The target is a Hha/YmoA family nucleoid-associated regulatory protein from the Klebsiella/Raoultella group.

Target sequence: MREKAELPGRMELVRKLRRIHSKETLELVVAHMEEKLPSGQREVLRSAADHRRAELVTGQFFDRVPSYVWRYVR

Starting antibody Fv, with its heavy chain (HC) and light chain (LC) each numbered sequentially: VH: EVQLVESGAEVKKPGSSVKVSCKASGGTFDDHAFSWVRQAPGQGLEWMGGILPEFDFANYAQKFQGRVTITADRSTSTVYMELSGLRSEDTAVYYCARGGDADFDSYFALWGRGTLVTVSS VL: QSVLTQPPSASGTPGQRVTISCSGSSSNIGSYDVYWYQQLPGTAPKLLIYRNNERPSGVPDRFSGSKSGTSASLAISGLRSEDEADYYCATADSPVNGTVFGGGTKLTVL

Structure prediction before any mutation:
């Protein structure tokens, strides 16, 4: 399970990242945000980014990513 | 109506910098990518880079990396392009363009009128 | 040299059909949607075709776009004198991580 259900602000960040429709742009933006965020917030970003990777590879939005989906996310 | 209003024409000396502004009026700002595209006299269009204001994220064409800085002020709905180390070949019209809702795609539905920057001694 | 190759000029007479080609590679046209821009003399570019073959509101249906493999084409049927302009193709390019434009085609209406 790549996401932690109880990270504060995770789903708000997922919704913000839903504006990004390509994997290439997502990876660039996430890398940029990791450089700027305090270390305590990077876990939230990584969890939200993984959620978005799952949504992009499947072509659908989730409130919670199904466990089987994670096998398609690198 | 939604408009992009660019700052006025500038005459600059070689080696100096120029900062052109682009104010988006009559529409949302944070929901769009913004790009800078230049056109030297008698030449084609050249993408310089763009910005996603919501993420404070700019990406640049390799040719301009290190010389161009694109920034946004979300409180005034304004995008800026600063080009340093100016040379005569930087003489061009500089257009701002508003793109799609997030990605740096090539969808430029809205353009400014362009800002002429002339670099001469 | 432009990453996307267009003929530098094209011409036709009123009423004719003219096509403008745009040649790229798998890193751009082969992977991403193509856009076309019209630039009338002394004006800013204007979006003419988006997502390969779609027209924005206000663009007449005599303008059409297509894409096959690593090439794209703009067709203008029923050519009119007001179509005299420069035309640019554009698309994303993986190495650039942004937009690349064709070199432009100057269309003359005879």
């Amino acid at each position: 399970m790549r996401e932690k259900a109880e990270l504060p602000g995770r789903m708000e960040l997922v919704r913000k990242l839903r504006r990004i429709h390509s994997k290439e742009t997502l990876e660039l933006v996430v890398a940029h945000m990791e450089e700027k965020l305090p270390s305590g917030q990077r876990e939230v970003l990584r969890s939200a980014a993984d959620h978005r990777r799952a949504e992009l590879v499947t072509g659908q939005f989730f409130d919670r990513v199904p466990s089987y989906v994670w096998r398609y996310v690198r | 109506e939604v408009q992009l209003v660019e700052s006025g024409a500038e005459v600059k000396k070689p080696g100096s910098s120029v900062k052109v502004s682009c104010k988006a009026s009559g529409g949302t700002f944070d929901d769009h990518a913004f790009s800078w595209v230049r056109q030297a006299p008698g030449q084609g269009l050249e993408w310089m880079g763009g910005i996603l204001p919501e993420f404070d994220f700019a990406n640049y064409a390799q040719k301009f990396q290190g010389r161009v800085t694109i920034t946004a002020d979300r409180s005034t709905s304004t995008v800026y392009m600063e080009l340093s180390g100016l040379r005569s070949e930087d003489t061009a019209v500089y257009y701002c363009a508003r793109g799609g809702d997030a990605d740096f795609d090539s969808y430029f539905a809205l353009w400014g009128r362009g800002t002429l920057v002339t670099v001469s001694s | 040299q432009s990453v996307l190759t267009q003929p530098p000029s094209a011409s036709g007479t009123p009423g004719q059909r003219v096509t403008i080609s745009c040649s790229g590679s798998s890193s751009n046209i082969g992977s991403y949607d193509v856009y076309w821009y019209q630039q009338l003399p002394g004006t800013a570019p204007k979006l003419l075709i988006y997502r390969n073959n779609e027209r924005p509101s206000g663009v007449p249906d005599r303008f059409s776009g297509s894409k096959s493999g690593t090439s794209a084409s703009l067709a203008i049927s029923g050519l009119r004198s007001e179509d005299e302009a420069d035309y640019y193709c554009a698309t994303a390019d993986s190495p650039v991580n942004g937009t690349v434009f064709g070199g432009g085609t100057k269309l003359t209406v005879l």

All the complexes were modelled, and the binding outcomes are predictions drawn from them rather than measurements.

The first variant changed HC Phe57 to Ser in CDR-H2, where the phenyl ring had rested against Leu28, Val29 and His32 on a target helix. Judged against the starting design, its predicted hold on the target was far looser. The complex could not be modelled reliably, probably because a small, polar serine could not cover that largely nonpolar patch. The starting design remained the baseline.

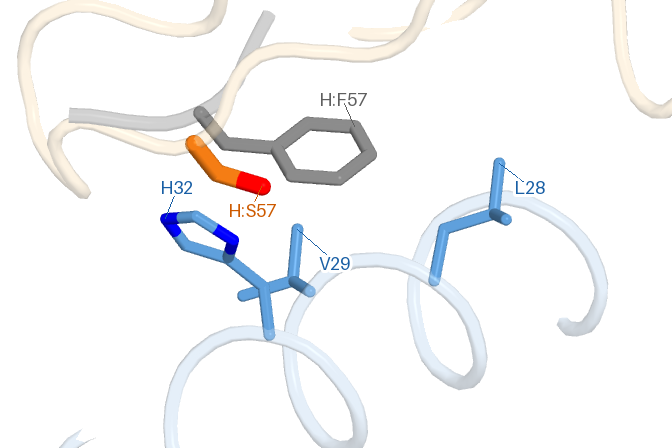
HC Phe57 to Ser, with the old side chain in gray, the new one in orange and target Leu28, Val29 and His32 in blue. These views use one predicted model apiece and draw its polar contacts as dashes; a bond that most other predictions lack is treated as absent in the text.

Next came HC Gly99 to Ala, at a CDR-H3 position with no steady target contact. Predicted binding stayed about level, and the substitution was not kept. The alanine made no steady contact either. Around it, HC Phe55 reached target Met33, the HC Phe104 backbone hydrogen-bonded to target Thr25 and HC Asp105 to target Ser22, while HC Phe57 lost target Val29.

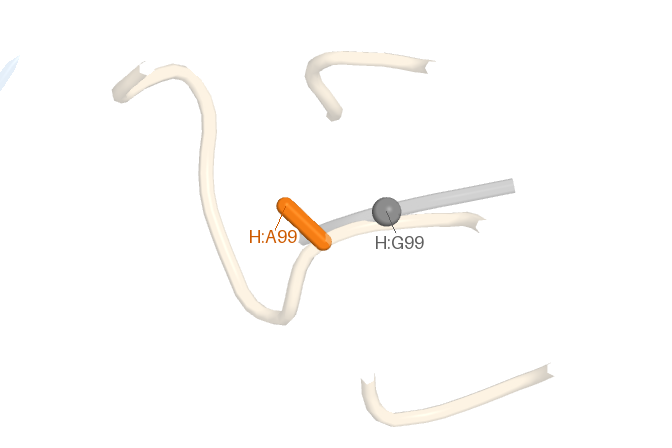
HC Gly99 to Ala, with no target residue near enough to be drawn.

HC Asp30 to Tyr and HC His32 to Tyr were tried together in CDR-H1. The aspartate had made a backbone hydrogen bond to target Arg19, whereas the histidine had no steady partner. The modelled interface bound much as before, so the baseline stood. HC Tyr30 only grazed Arg19, and HC Tyr32 found no lasting contact. HC Glu54 gained a salt bridge to target Lys16, and HC Asp105 bonded to target Ser22 but approached the like-charged target Glu24. These gains and losses may have cancelled.

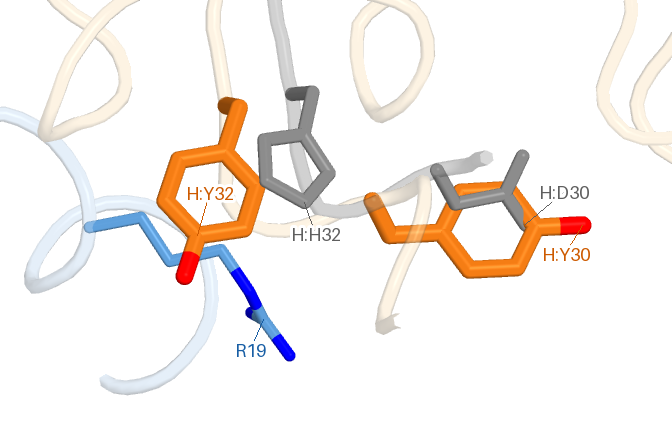
HC Asp30 to Tyr and HC His32 to Tyr, with target Arg19.

HC Asp101 to Lys reversed the charge of a CDR-H3 residue that had brushed target Arg19 and His21. The predicted hold was neither appreciably firmer nor looser than the baseline's, and the aspartate stayed. The lysine made a backbone hydrogen bond to Arg19. Side-chain charge seemed to matter little here, even beside an arginine.

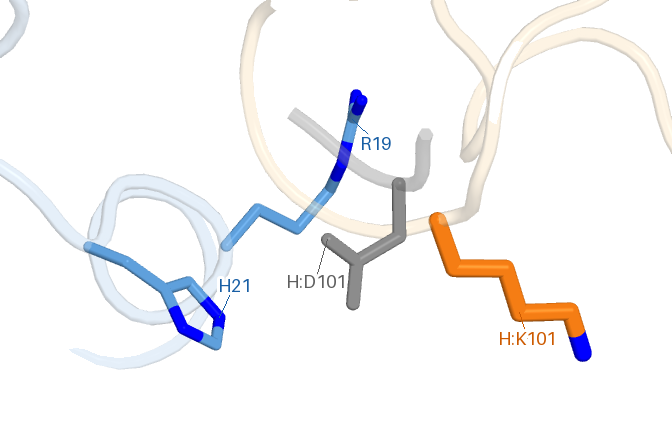
HC Asp101 to Lys beside target Arg19 and His21.

The next variant combined HC Phe55 to Arg, HC Asp103 to Gln and LC Asn97 to Thr. The phenylalanine had sat among target Lys16, Leu17, Ile20 and Val29. The aspartate had touched target Ile20 and His21 and hydrogen-bonded to the backbone of His21 and Ser22, and the asparagine had met target Leu28. Computed binding dropped sharply, leaving no trustworthy pose. Forcing a positive charge into a mostly hydrophobic site was a plausible cause, though the other substitutions could have contributed.

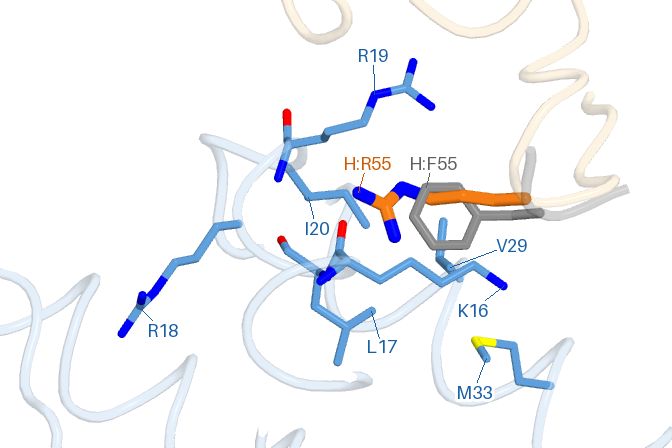
HC Phe55 to Arg laid onto the baseline pose, among target residues including Lys16, Leu17, Ile20 and Val29.

HC Glu54 to Asp, HC Phe57 to Asp and HC Asp101 to Thr followed. The glutamate had lain against target Lys16 and formed a salt bridge with Arg19, the ring had covered target Leu28, Val29 and His32, and the aspartate had skimmed target Arg19 and His21. This interface was predicted to bind far worse, and its contacts could not be assigned with confidence. Since serine alone had been so costly at HC position 57, a carboxylate there was the leading suspect.

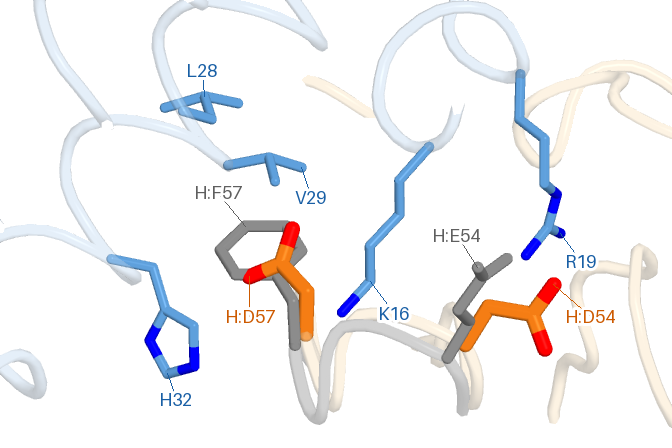
HC Phe57 to Asp and HC Glu54 to Asp laid onto the baseline pose, with target Lys16, Arg19, Leu28, Val29 and His32.

HC Glu54 to Leu was paired with LC Asn97 to Lys, replacing the salt-bridge partner of target Arg19 and the CDR-L3 residue that touched target Leu28. Against the baseline, the predicted hold was far firmer, and both substitutions were carried forward. The leucine lay against target Lys16 and Arg19, the new lysine had no steady contact, and the HC Phe104 backbone gained a hydrogen bond to target Thr25. Lysine and arginine have long aliphatic stems, and covering those on the target may have been worth more than the ion pair, although neither substitution was tested alone.

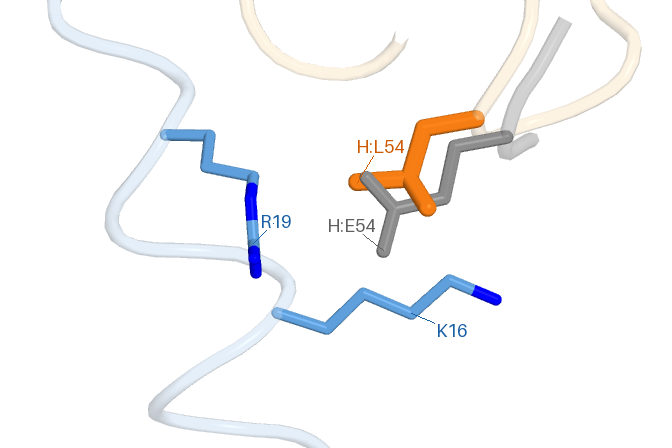
HC Glu54 to Leu beside target Lys16 and Arg19.

On this new baseline came HC Phe55 to His, HC Phe57 to Tyr and HC Phe104 to Val. The two CDR-H2 rings had covered the target surface around Leu17, Ile20, Leu28 and Val29, and HC Phe104 had made the backbone bond to target Thr25. Predicted binding fell steeply, and no dependable pose emerged. Histidine and tyrosine kept a ring but added polarity, which may have suited that surface poorly, though the loss of bulk in CDR-H3 could also have been responsible.

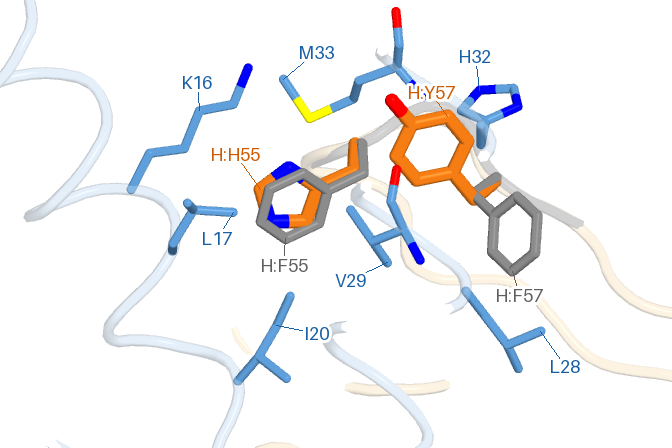
HC Phe55 to His and HC Phe57 to Tyr laid onto the baseline pose, with target residues including Leu17, Ile20, Leu28, Val29 and His32.

LC Tyr32 to Leu replaced a CDR-L1 ring that had leaned on target Glu24. The modelled interface bound about the same, and the tyrosine was retained. The leucine made no steady contact, while HC Phe55 gained a backbone hydrogen bond to target His32. The tyrosine's contact was apparently dispensable.

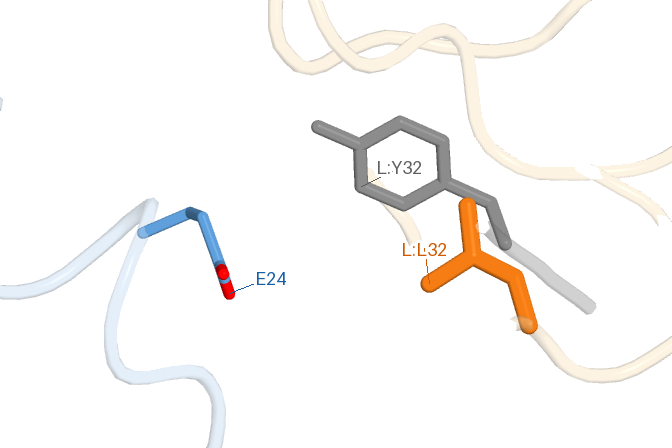
LC Tyr32 to Leu beside target Glu24.

HC Gly99 to Ala was then tried again, now alongside HC Leu54 and LC Lys97, where the glycine still had no steady target contact. This time the predicted hold was firmer, and the variant became the baseline. The alanine did not engage the target, so the contacts did not explain the gain. It may have restricted the flexibility of CDR-H3, but since it had been neutral earlier, any such benefit seemed to depend on the rest of the binder.

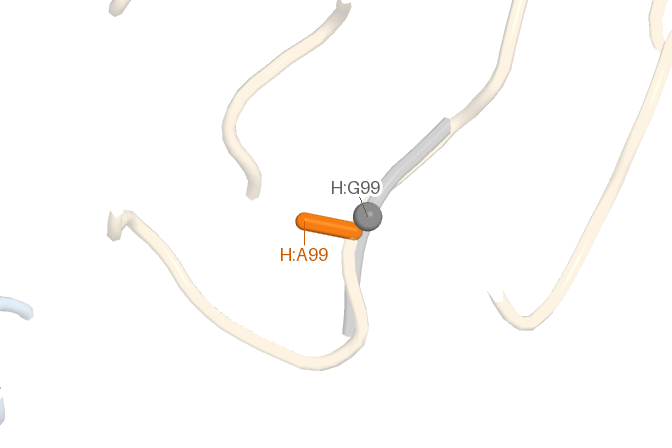
HC Gly99 to Ala, with no target residue within drawing distance.

HC Ala102 to Gly, HC Asp103 to Glu and HC Phe104 to His altered a continuous stretch of CDR-H3. The alanine had touched target Arg19 and bonded to it backbone to backbone. The aspartate had nestled among target Ile20, His21, Ser22 and Thr25, and the phenylalanine had covered target Thr25 and Leu28. Computed binding dropped a long way. The glycine and histidine only grazed Arg19 and Thr25 respectively, and the glutamate kept just its contact with His21 and its bond to the Ser22 backbone. With the acidic charge preserved, a poorer fit across the stretch seemed the likely cause.

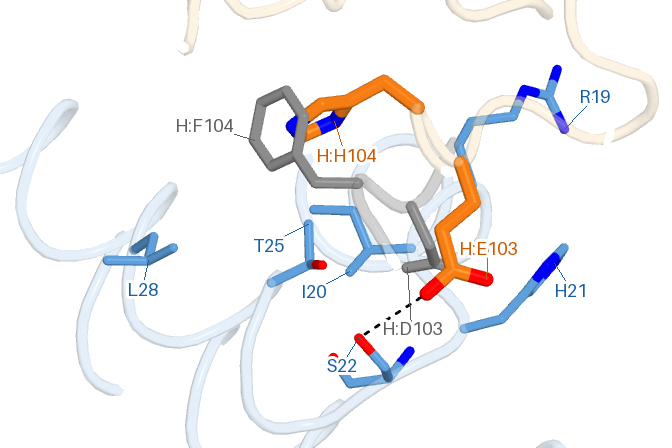
HC Asp103 to Glu and HC Phe104 to His, with target Arg19, Ile20, His21, Ser22, Thr25 and Leu28.

HC Asp103 to Asn came together with LC Tyr32 to Phe. The aspartate had hydrogen-bonded to the backbone of target His21 and Ser22, and in this baseline the tyrosine had both touched and hydrogen-bonded to target Glu24. The interface was predicted to bind worse. The asparagine kept the aspartate's contacts, but the phenylalanine, lacking a hydroxyl, merely rested on Glu24, and HC Ala102 lost its backbone bond to target Arg19. Either substitution could have carried the cost.

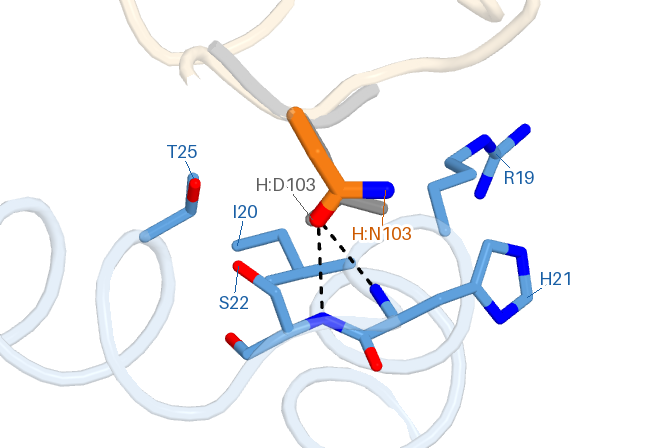
HC Asp103 to Asn among target Arg19, Ile20, His21, Ser22 and Thr25.

HC Asp103 to Asn was next made alone, at the same site against the target loop from Ile20 to Ser22 and nearby Thr25. Compared with the baseline, the predicted hold was looser. The bonds to the target's His21 and Ser22 backbone survived, but the Thr25 contact did not. HC Ala102 again lost its bond to target Arg19, and HC Phe104 no longer lay against target Thr25 and Leu28. A carboxylate generally accepts hydrogen bonds from backbone NH groups more strongly than an amide does, so the aspartate may have anchored its neighbours too.

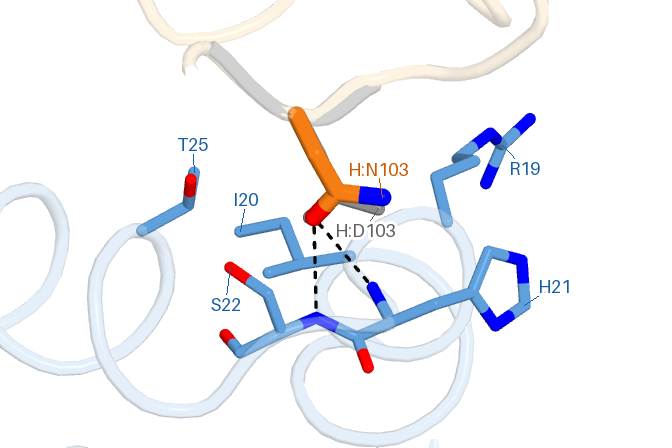
HC Asp103 to Asn as a single substitution, with target Arg19, Ile20, His21, Ser22 and Thr25.

HC Asp105 to Thr replaced a residue that had hydrogen-bonded to target Ser22. Predicted binding dropped, and the baseline was unchanged. The threonine found no steady partner. HC Asp103 gained hydrogen bonds to target Ser22 and Thr25 but let go of Ile20 and His21, while HC Asp101 came against His21. This suggested that HC Asp105 helped keep CDR-H3 in register with the target loop.

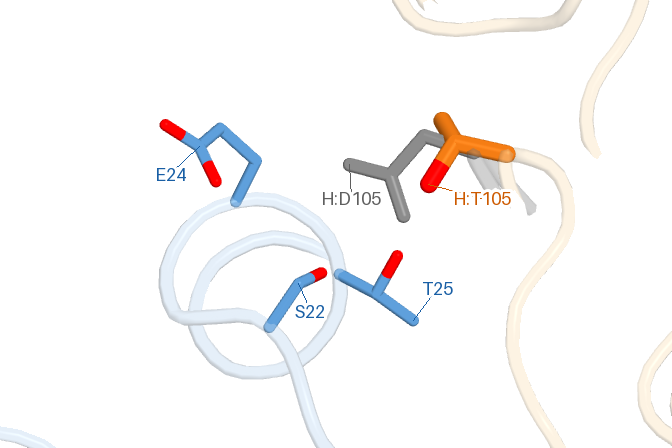
HC Asp105 to Thr near target Ser22, Glu24 and Thr25.

Another variant joined HC Leu52 to Arg, HC Phe55 to Asn and HC Phe104 to Tyr. The leucine had lightly touched target Thr25 and Val29, HC Phe55 had sat among target Lys16, Leu17, Ile20, Val29 and Met33, and HC Phe104 had covered target Thr25 and Leu28. The computed interface bound far worse, with no reliable placement of the binder. Each substitution added polarity, and losing the ring at HC position 55 was a likely but unproven cause.

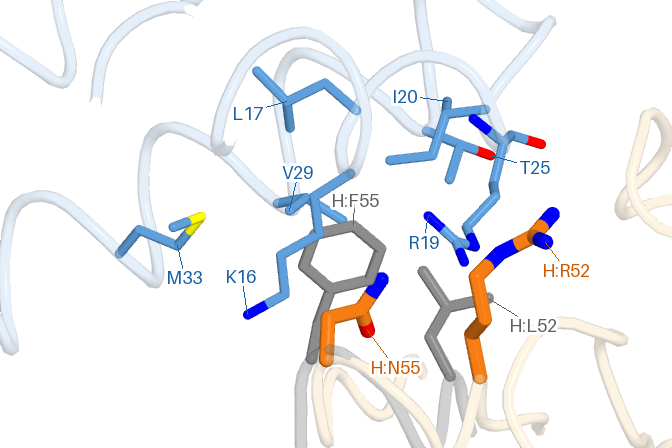
HC Phe55 to Asn and HC Leu52 to Arg laid onto the baseline pose, with target residues including Leu17, Ile20, Thr25, Val29 and Met33.

HC Leu54 to Phe, HC Phe57 to Leu and LC Tyr32 to His were made together. On the target, the leucine had touched Lys16 and Arg19, the phenylalanine Leu28, Val29 and His32, and the tyrosine Glu24. The predicted hold was firmer than the baseline's, and all three were carried forward. Both new HC residues kept their predecessors' partners, although HC Phe55 lost target Lys16. LC His32 only brushed target Glu24, which now hydrogen-bonded to LC Ser94 and touched LC Lys97. A broader ring may have covered Lys16 and Arg19 better, but the credit could not be divided. HC position 57 evidently did not need to be aromatic in this setting.

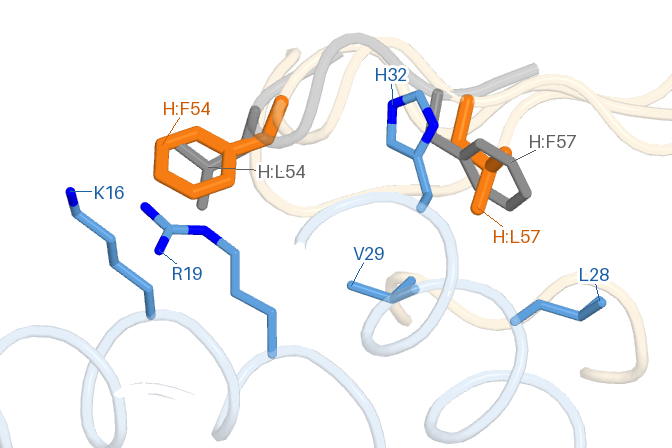
HC Phe57 to Leu and HC Leu54 to Phe, with target Lys16, Arg19, Leu28, Val29 and His32.

HC Phe54 to Glu was then combined with HC Ala102 to Pro. The ring had lain against target Lys16 and Arg19, and the alanine had shared a backbone hydrogen bond with Arg19. Modelled binding dropped. The glutamate touched Lys16 and restored the original salt bridge, while HC Phe55 traded target Leu17 for Lys16. The proline still touched Arg19 but lost the backbone bond. Both the reduced nonpolar cover and proline's constrained backbone, which has no NH, could have contributed.

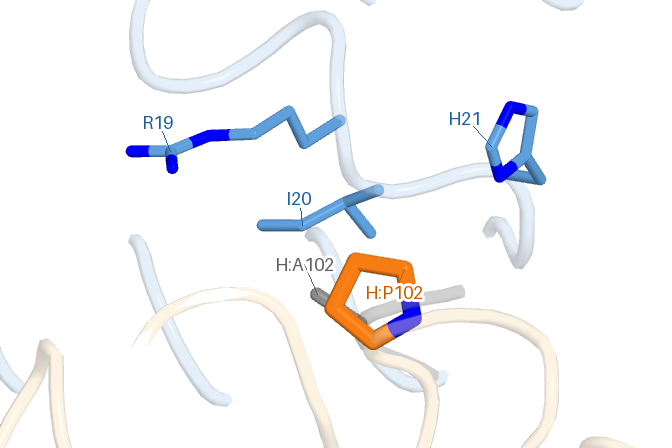
HC Ala102 to Pro beside target Arg19, Ile20 and His21.

HC Phe54 to Tyr, HC Ala102 to Gly and HC Asp103 to Asn changed the ring against target Lys16 and Arg19, the backbone partner of Arg19, and the acid that gripped the target loop. This interface was predicted to bind worse, and the baseline stood. The tyrosine kept the ring's contacts, but the glycine lost the backbone bond and only skimmed target Arg19, Ile20 and Thr25, and the asparagine lost target Ile20. Asparagine had already been unfavorable alone, so CDR-H3 was the likelier source of the loss.

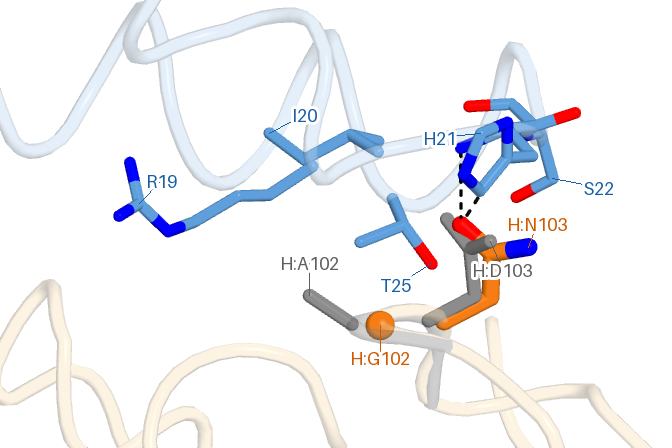
HC Asp103 to Asn and HC Ala102 to Gly, with target Arg19, Ile20, His21, Ser22 and Thr25.

The best design overall differed from the start by HC Glu54 to Phe, HC Phe57 to Leu, HC Gly99 to Ala, LC Tyr32 to His and LC Asn97 to Lys. It was predicted to bind far better than the starting design, and its interface was modelled with confidence.

Final sequence: VH: EVQLVESGAEVKKPGSSVKVSCKASGGTFDDHAFSWVRQAPGQGLEWMGGILPFFDLANYAQKFQGRVTITADRSTSTVYMELSGLRSEDTAVYYCARAGDADFDSYFALWGRGTLVTVSS VL: QSVLTQPPSASGTPGQRVTISCSGSSSNIGSHDVYWYQQLPGTAPKLLIYRNNERPSGVPDRFSGSKSGTSASLAISGLRSEDEADYYCATADSPVKGTVFGGGTKLTVL

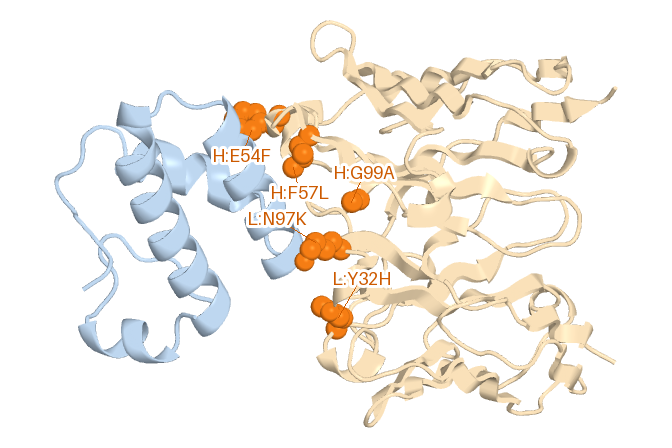
The whole final complex, with the target in pale blue, the binder in pale orange and the side chains that differ from the start as orange spheres.

Taken together, the predictions favored a hydrophobic CDR-H2 against the target's helices. HC Phe55 occupied the patch formed by target Leu17, Ile20, Val29 and Met33, and every variant that made it more polar fared far worse, though always with other substitutions present. HC position 57 called for a sizeable nonpolar side chain, phenylalanine or leucine, over target Leu28, Val29 and His32. At HC position 54, the favored designs laid leucine or phenylalanine along target Lys16 and Arg19, where charge alone would have suggested an acid.

Against the target loop, the predictions favored a precise polar fit from CDR-H3, with aspartate preferred to asparagine at HC position 103 and to threonine at HC position 105. The best design also kept HC Ala102 bonded to the target Arg19 backbone and HC Phe104 over target Thr25 and Leu28, while HC Ala99 seemed to help indirectly and only in context. HC positions 30, 32 and 101 and LC position 32 tolerated change. The changes to avoid, by these predictions, were polar or charged residues at HC positions 55 and 57 and substitutions that disturbed the fit of HC residues 102 to 105.